Mutating a nanobody against a Streptomyces primase/polymerase protein

The target is a Streptomyces protein containing a bifunctional DNA primase/polymerase N-terminal domain. Its sequence, possibly a single domain, is: MSPVPLAAARSADGSDWVPHHGTHRVTKVGVWWDIVRVSGELGIAALQALRQRTECPIGPVAADPDGFGGPRLYFFVPPGTADHWDVFGTTALGPAFYVVVPDAACVQPPGPHWAVSPDAGRILTCPRALREAVKAAMRFP

The binder is a 113-residue nanobody that starts as: DVQLQASGGGSVQAGGSLRLSCVASQNLNTFFIFGWYRQVPGSQRERVALIAGDYTKYAGSVEGRFTISRDNAKNSIYLQMNNLKPEDSAVYYCRAANSDGYWGQGTQVTVSS

Backbone model:
Amino acid sequence: MSPVPLAAARSADGSDWVPHHGTHRVTKVGVWWDIVRVSGELGIAALQALRQRTECPIGPVAADPDGFGGPRLYFFVPPGTADHWDVFGTTALGPAFYVVVPDAACVQPPGPHWAVSPDAGRILTCPRALREAVKAAMRFP
Amino acid sequence: DVQLQASGGGSVQAGGSLRLSCVASQNLNTFFIFGWYRQVPGSQRERVALIAGDYTKYAGSVEGRFTISRDNAKNSIYLQMNNLKPEDSAVYYCRAANSDGYWGQGTQVTVSS
Repeated sequence: MSPVPLAAARSADGSDWVPHHGTHRVTKVGVWWDIVRVSGELGIAALQALRQRTECPIGPVAADPDGFGGPRLYFFVPPGTADHWDVFGTTALGPAFYVVVPDAACVQPPGPHWAVSPDAGRILTCPRALREAVKAAMRFP
Repeated sequence: DVQLQASGGGSVQAGGSLRLSCVASQNLNTFFIFGWYRQVPGSQRERVALIAGDYTKYAGSVEGRFTISRDNAKNSIYLQMNNLKPEDSAVYYCRAANSDGYWGQGTQVTVSS
């Protein structure tokens, strides 16, 4: 893949769940993160609500404009979140599932892409903050 | 930064048609979802139609009468409104969203009996 020094190639290549090779990766949920899947319209409103919270970093959010039954956003949250997720109208995915993780370079349509790209620290969205943001978005979709 | 310019409103008699246009200041392919919304004074803004890729969705009150579409070459989103009713009178706003959401300034539609 990359001719660069091994340190840079290893951090991009071997121990990290974000693909860098121009191809999306089907990845098992529950290893590095769980997923909260939200409809595209509600998900964008929820992301906006998260951004209005000045004290909370936002973890990765993947977007799929072509999902069955309409567009979807996928919020990356700590492992175990699916066991306790209780927001009606949204879907929490845990270890029984696989999701498509977009290649790092894919940051706009068409196809799966990052609405919020993973940062170097791989910070994930706090489930409490996401729950509050989704509930706020449901009042004002 | 992103600008959406809505136009095409006006006054028509019930049963008439109008086509609203919304021109974006950047390539439409950079947005995930587009929509048209409407608002009457004193009420919340109501979703009318949305489009994402090949997916479209309409409010029940306009389904079969309104059609949302896009033209990438003109950086434009349209709302074709047929068989208009007085209840359709409102200010219509276009929206485009990626990780952020953007609104046009609105265009007035008035439908007379």

The target site combines helix residues (G40, E41, I44, L47, R51), strand residues (A63, L73, H113, A115) and loop residues (P65, D66, G69, G70, P71, Q108, P109). Numbering runs sequentially along each chain, without an antibody scheme. All structures and outcomes here are computed rather than measured. Each candidate mutates the incumbent, the best binder so far, and is compared with it.

Problem. Give a verdict on A52S in CDR2: is predicted binding tighter, looser or the same?

Solution. Tighter. Serine keeps alanine's packing against target P71 and adds a hydrogen bond to the backbone of target P65. Its hydroxyl probably anchors the loop with little added bulk. A52S is carried forward.

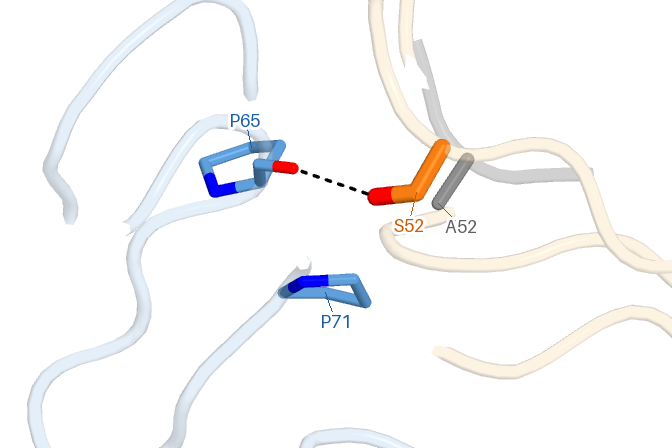
A52S near target P65 and P71, with the old side chain gray, the new one orange and target residues blue. Each close-up shows one of several predicted models, with close polar atoms joined by dashes; some don't hold up in repeat predictions, and the text doesn't count them.

Problem. Is F32S in CDR1 expected to improve or spoil binding?

Solution. It is expected to spoil it badly. Phenylalanine nestles among target G40, I44, A63, D64, P65, P71 and L73, whereas the serine candidate cannot be placed reliably. A small polar group probably leaves this largely hydrophobic patch unfilled. F32 stays.

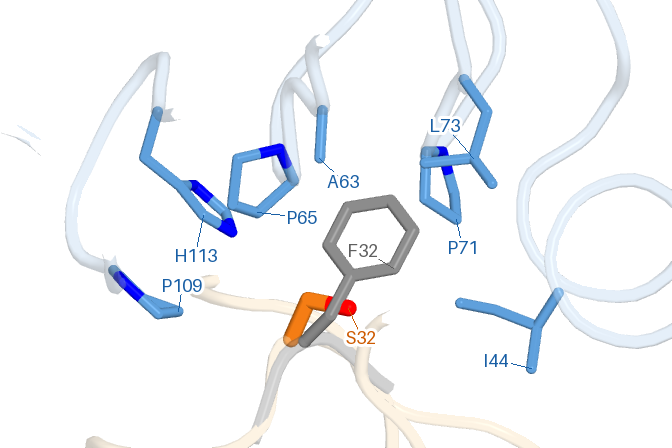
F32S overlaid on the incumbent's pose, among target I44, A63, P65, P71 and L73.

Problem. Would D100K in CDR3 help or hurt the modelled interaction?

Solution. Neither, really. Aspartate forms a salt bridge with target R51, while lysine only grazes target I44, Q48 and R51. Since reversing the charge is tolerated, the bridge seems to contribute little. The incumbent stands.

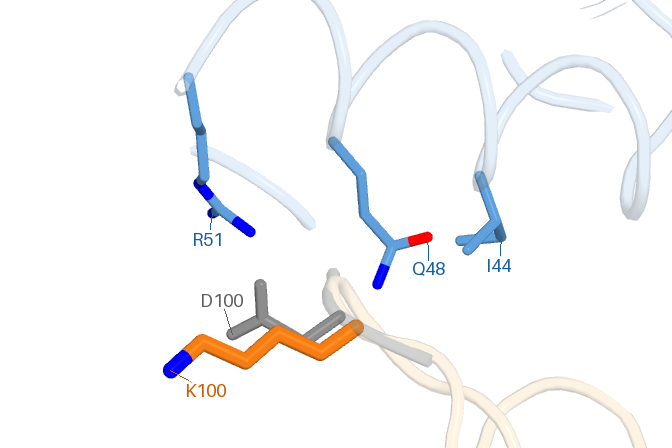
D100K beside target I44, Q48 and R51.

Problem. Predict the direction in which N29I+F31Y in CDR1 shifts affinity.

Solution. Downward; predicted affinity drops. Binder N29 skims target Q108 and P109, while I29 rests against target P110, and binder T30 gains contact with target Q108. Either ring at position 31 merely brushes target P109. These contacts do not explain the decline, and neither mutation is kept.

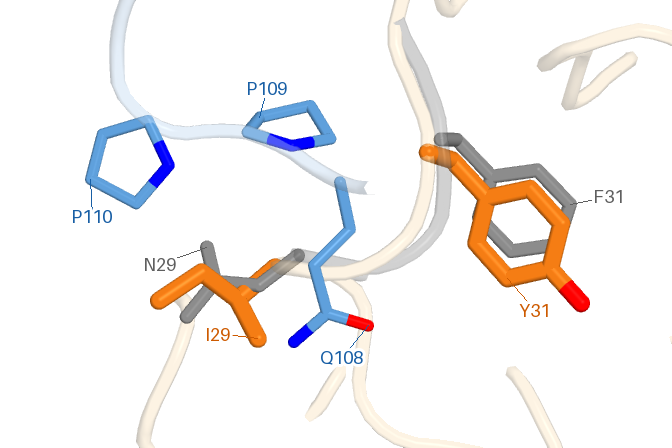
N29I+F31Y beside target Q108, P109 and P110.

Problem. Does N29H leave predicted affinity intact?

Solution. Yes, it is about the same. Histidine, like asparagine, hardly reaches target Q108 and P109, suggesting a peripheral position. Hydrogen bonds from binder D54 to target D66 and binder S99 to target R51 disappear without evident cost. The incumbent is unchanged.

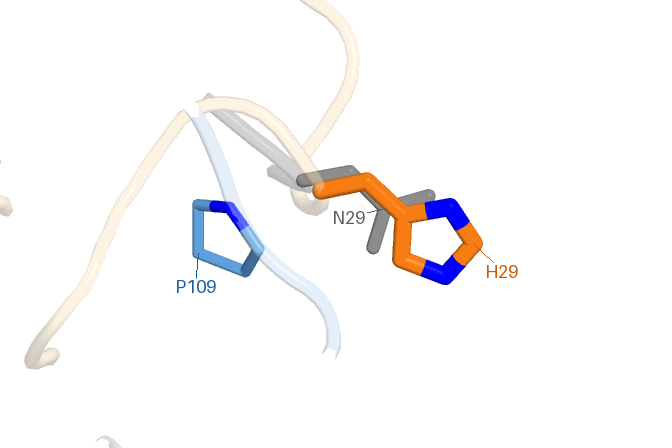
N29H near target P109.

Problem. Any predicted binding penalty from S99L in CDR3?

Solution. Yes, a penalty. Serine hydrogen-bonds to target R51 through both backbone and side chain. Leucine keeps the backbone bond and leans on target L47 and A115. Because the previous candidate loses a bond here harmlessly, leucine's bulk may be the greater problem. S99 stays.

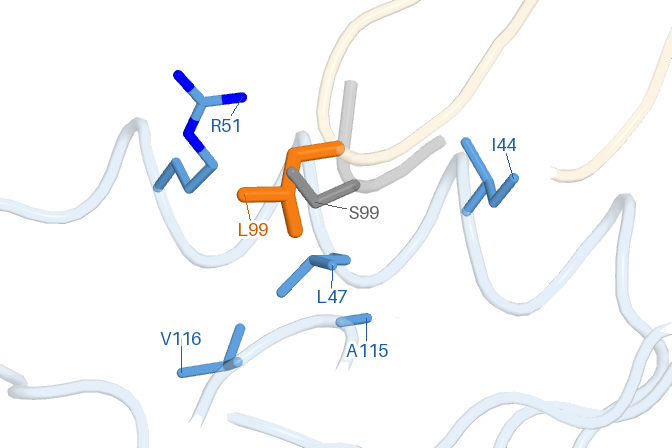
S99L among target L47, R51 and A115.

Problem. Give a verdict on D100Y: tighter, looser or the same in the model?

Solution. Tighter. Tyrosine trades the salt bridge for packing against target R51, plausibly because an aromatic ring suits arginine's flat, charged end. Binder S99 gains a hydrogen bond to the backbone of target A115, while binder D54 loses its backbone bond to target D66. D100Y joins A52S.

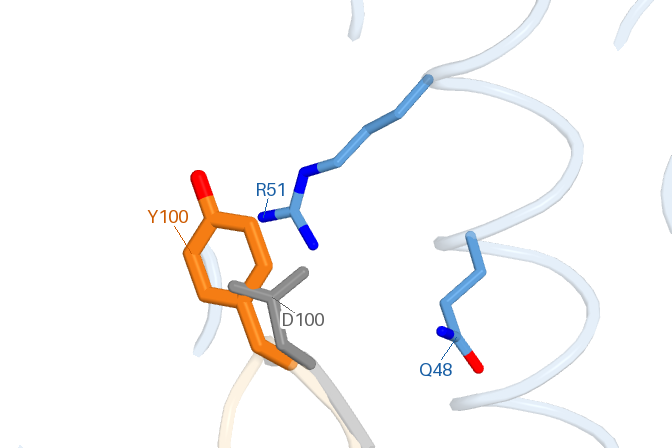
D100Y beside target Q48 and R51.

Problem. Does G53L+Y100H, spanning CDR2 and CDR3, tend to improve or spoil predicted binding?

Solution. It spoils it severely. Binder G53 lies lightly against target P65 and D66, and binder Y100 against target R51, but the candidate has no dependable binding arrangement. Leucine may crowd the loop, or histidine may replace tyrosine poorly; the pair cannot separate these explanations. Both are discarded.

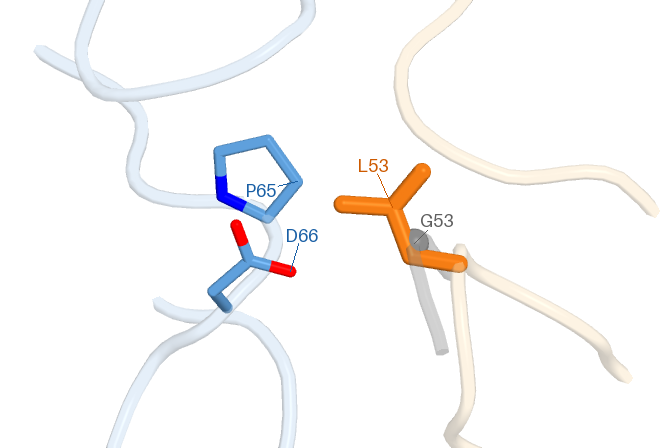
G53L near target P65 and D66.

Problem. Would S99I help or hurt the computed interaction?

Solution. Hurt, greatly. Isoleucine contacts target L47 and A115 and keeps the backbone bond to target R51, but loses serine's bond to the A115 backbone. Binder A97 loses contact with target I44, and binder D54 regains its bond to target D66 while bringing like charges close. As with leucine, a bulky hydrophobic group seems to fit poorly. S99 remains.

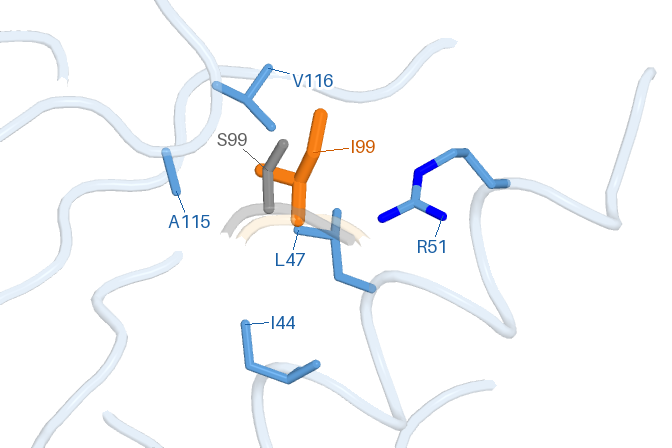
S99I among target I44, L47, R51 and A115.

Problem. Predict which way A97Y in CDR3 moves affinity.

Solution. Downward; computed affinity falls sharply. Both alanine and tyrosine sit against target I44, so the contacts offer no clear cause. The space may simply be too small for a ring. A97 is retained.

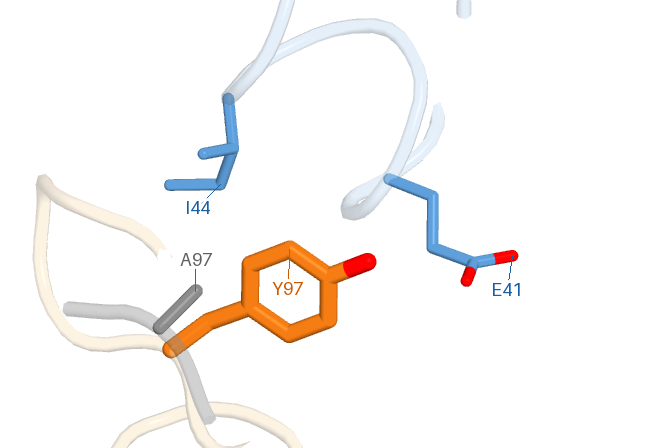
A97Y beside target E41 and I44.

Problem. Does F31G+D54N, in CDR1 and CDR2, leave modelled affinity intact?

Solution. No, it drops steeply, and no credible complex emerges. Beforehand, binder F31 only grazes target P109, as binder D54 does target D66. Glycine might loosen the loop that presents binder F32, but neither mutation is tested alone. The incumbent holds.

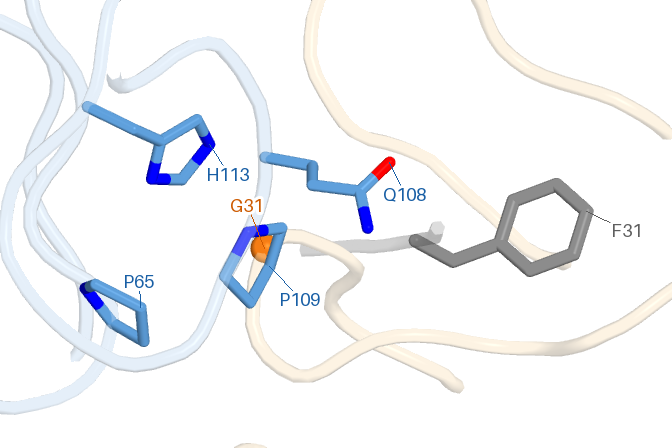
F31G overlaid on the incumbent's pose, near target P65, Q108, P109 and H113.

Problem. Any expected binding penalty from F32Y?

Solution. Yes, a large one. Phenylalanine occupies its hydrophobic patch, now also touching target H113, but the tyrosine candidate finds no reliable placement. The extra hydroxyl probably lacks room or a hydrogen-bond partner. Together with F32S, this suggests a pocket selective for size and polarity. F32 is kept.

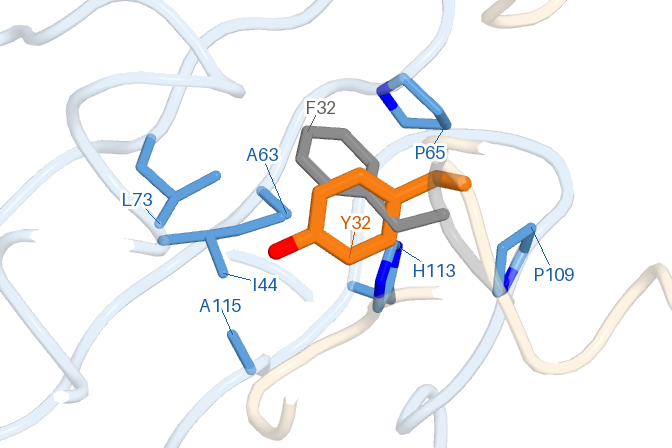
F32Y among target I44, A63, P65, L73 and H113.

Problem. Give a verdict on F32I+D54L: is computed binding tighter, looser or the same?

Solution. Much looser. Isoleucine retains target I44, P65, P71 and H113 but misses G40, A63, D64 and L73. Binder L54 gives up aspartate's faint contact with target D66, while binder I33 gains target I44. An underfilled pocket is plausible, although D54L may share the blame. Neither is adopted.

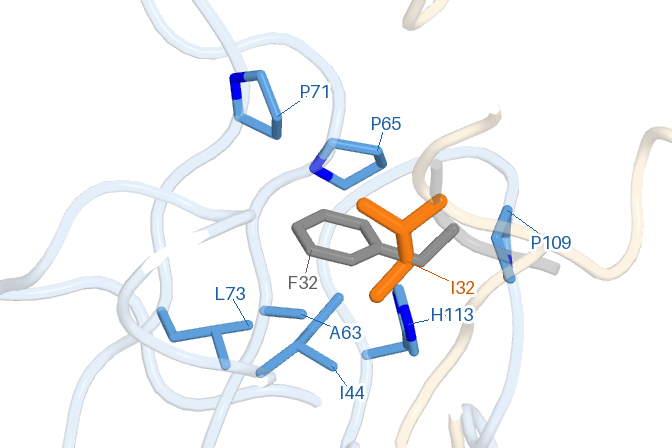
F32I among target I44, A63, P65, P71, L73 and H113.

Problem. Is I33M in CDR1 predicted to improve or spoil binding?

Solution. It is predicted to improve it. Isoleucine touches target G40 and P71, whereas methionine lies along target G40, E41 and I44. Its flexible, unbranched chain may follow the helix better. Binder D54 recovers its backbone bond to target D66, though binder F32 loses target D64 and binder S99 loses its bond to target A115. I33M is carried forward.

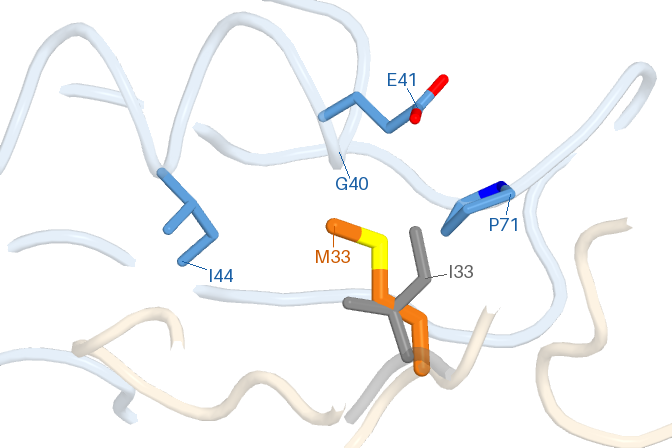
I33M beside target G40, E41, I44 and P71.

Problem. Would D54S+T56I in CDR2 help or hurt the predicted interaction?

Solution. Help. Serine keeps the backbone hydrogen bond to target D66, adds one through its side chain and removes a negative charge near that aspartate. Neither threonine nor isoleucine at binder position 56 contacts the target consistently. The chemistry at 54 offers a plausible explanation, but the gain belongs to the pair, and both are kept.

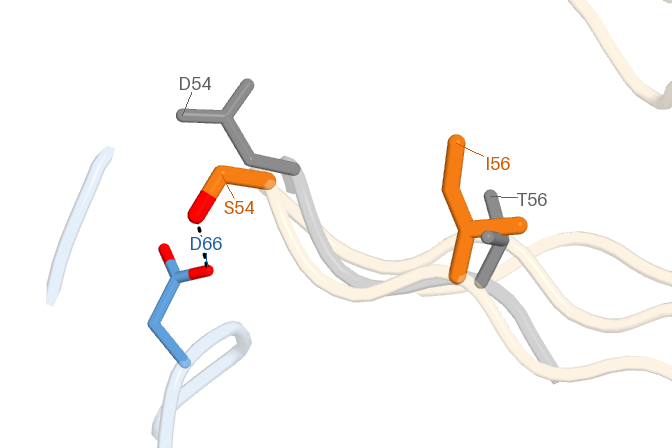
D54S+T56I with target D66.

The best design overall carries I33M+A52S+D54S+T56I+D100Y. It is predicted to bind far better than the start, with a confidently modelled interface. Its sequence is: DVQLQASGGGSVQAGGSLRLSCVASQNLNTFFMFGWYRQVPGSQRERVALISGSYIKYAGSVEGRFTISRDNAKNSIYLQMNNLKPEDSAVYYCRAANSYGYWGQGTQVTVSS

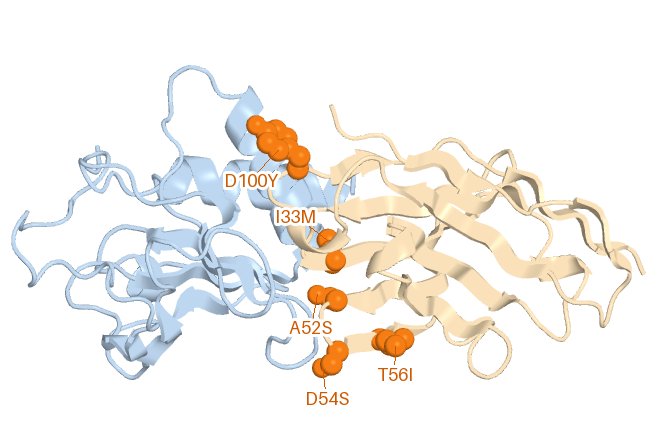
The final complex, with the target pale blue, the binder pale orange and side chains that differ from the start as orange spheres.

The predictions favor a binder built around phenylalanine at 32, filling the patch formed by target G40, I44, A63, P65, P71, L73 and H113, with flexible methionine at 33 against the helix. In CDR2 they favor small hydrogen-bonding side chains: serine at 52 for the backbone of target P65, and serine at 54, tested only alongside I56, for target D66. In CDR3 they favor alanine at 97, serine at 99 and tyrosine at 100, the last two meeting target R51. Binder Y37, R47 and L50 engage target E41, and binder Y55 covers target G69 through P71, although no candidate tests these positions.

The predictions argue against shrinking binder F32 or making it polar, and against bulk at 97 or 99, even where it adds contacts. Replacing binder F31 or G53 also looks risky, though that evidence comes only from paired mutations.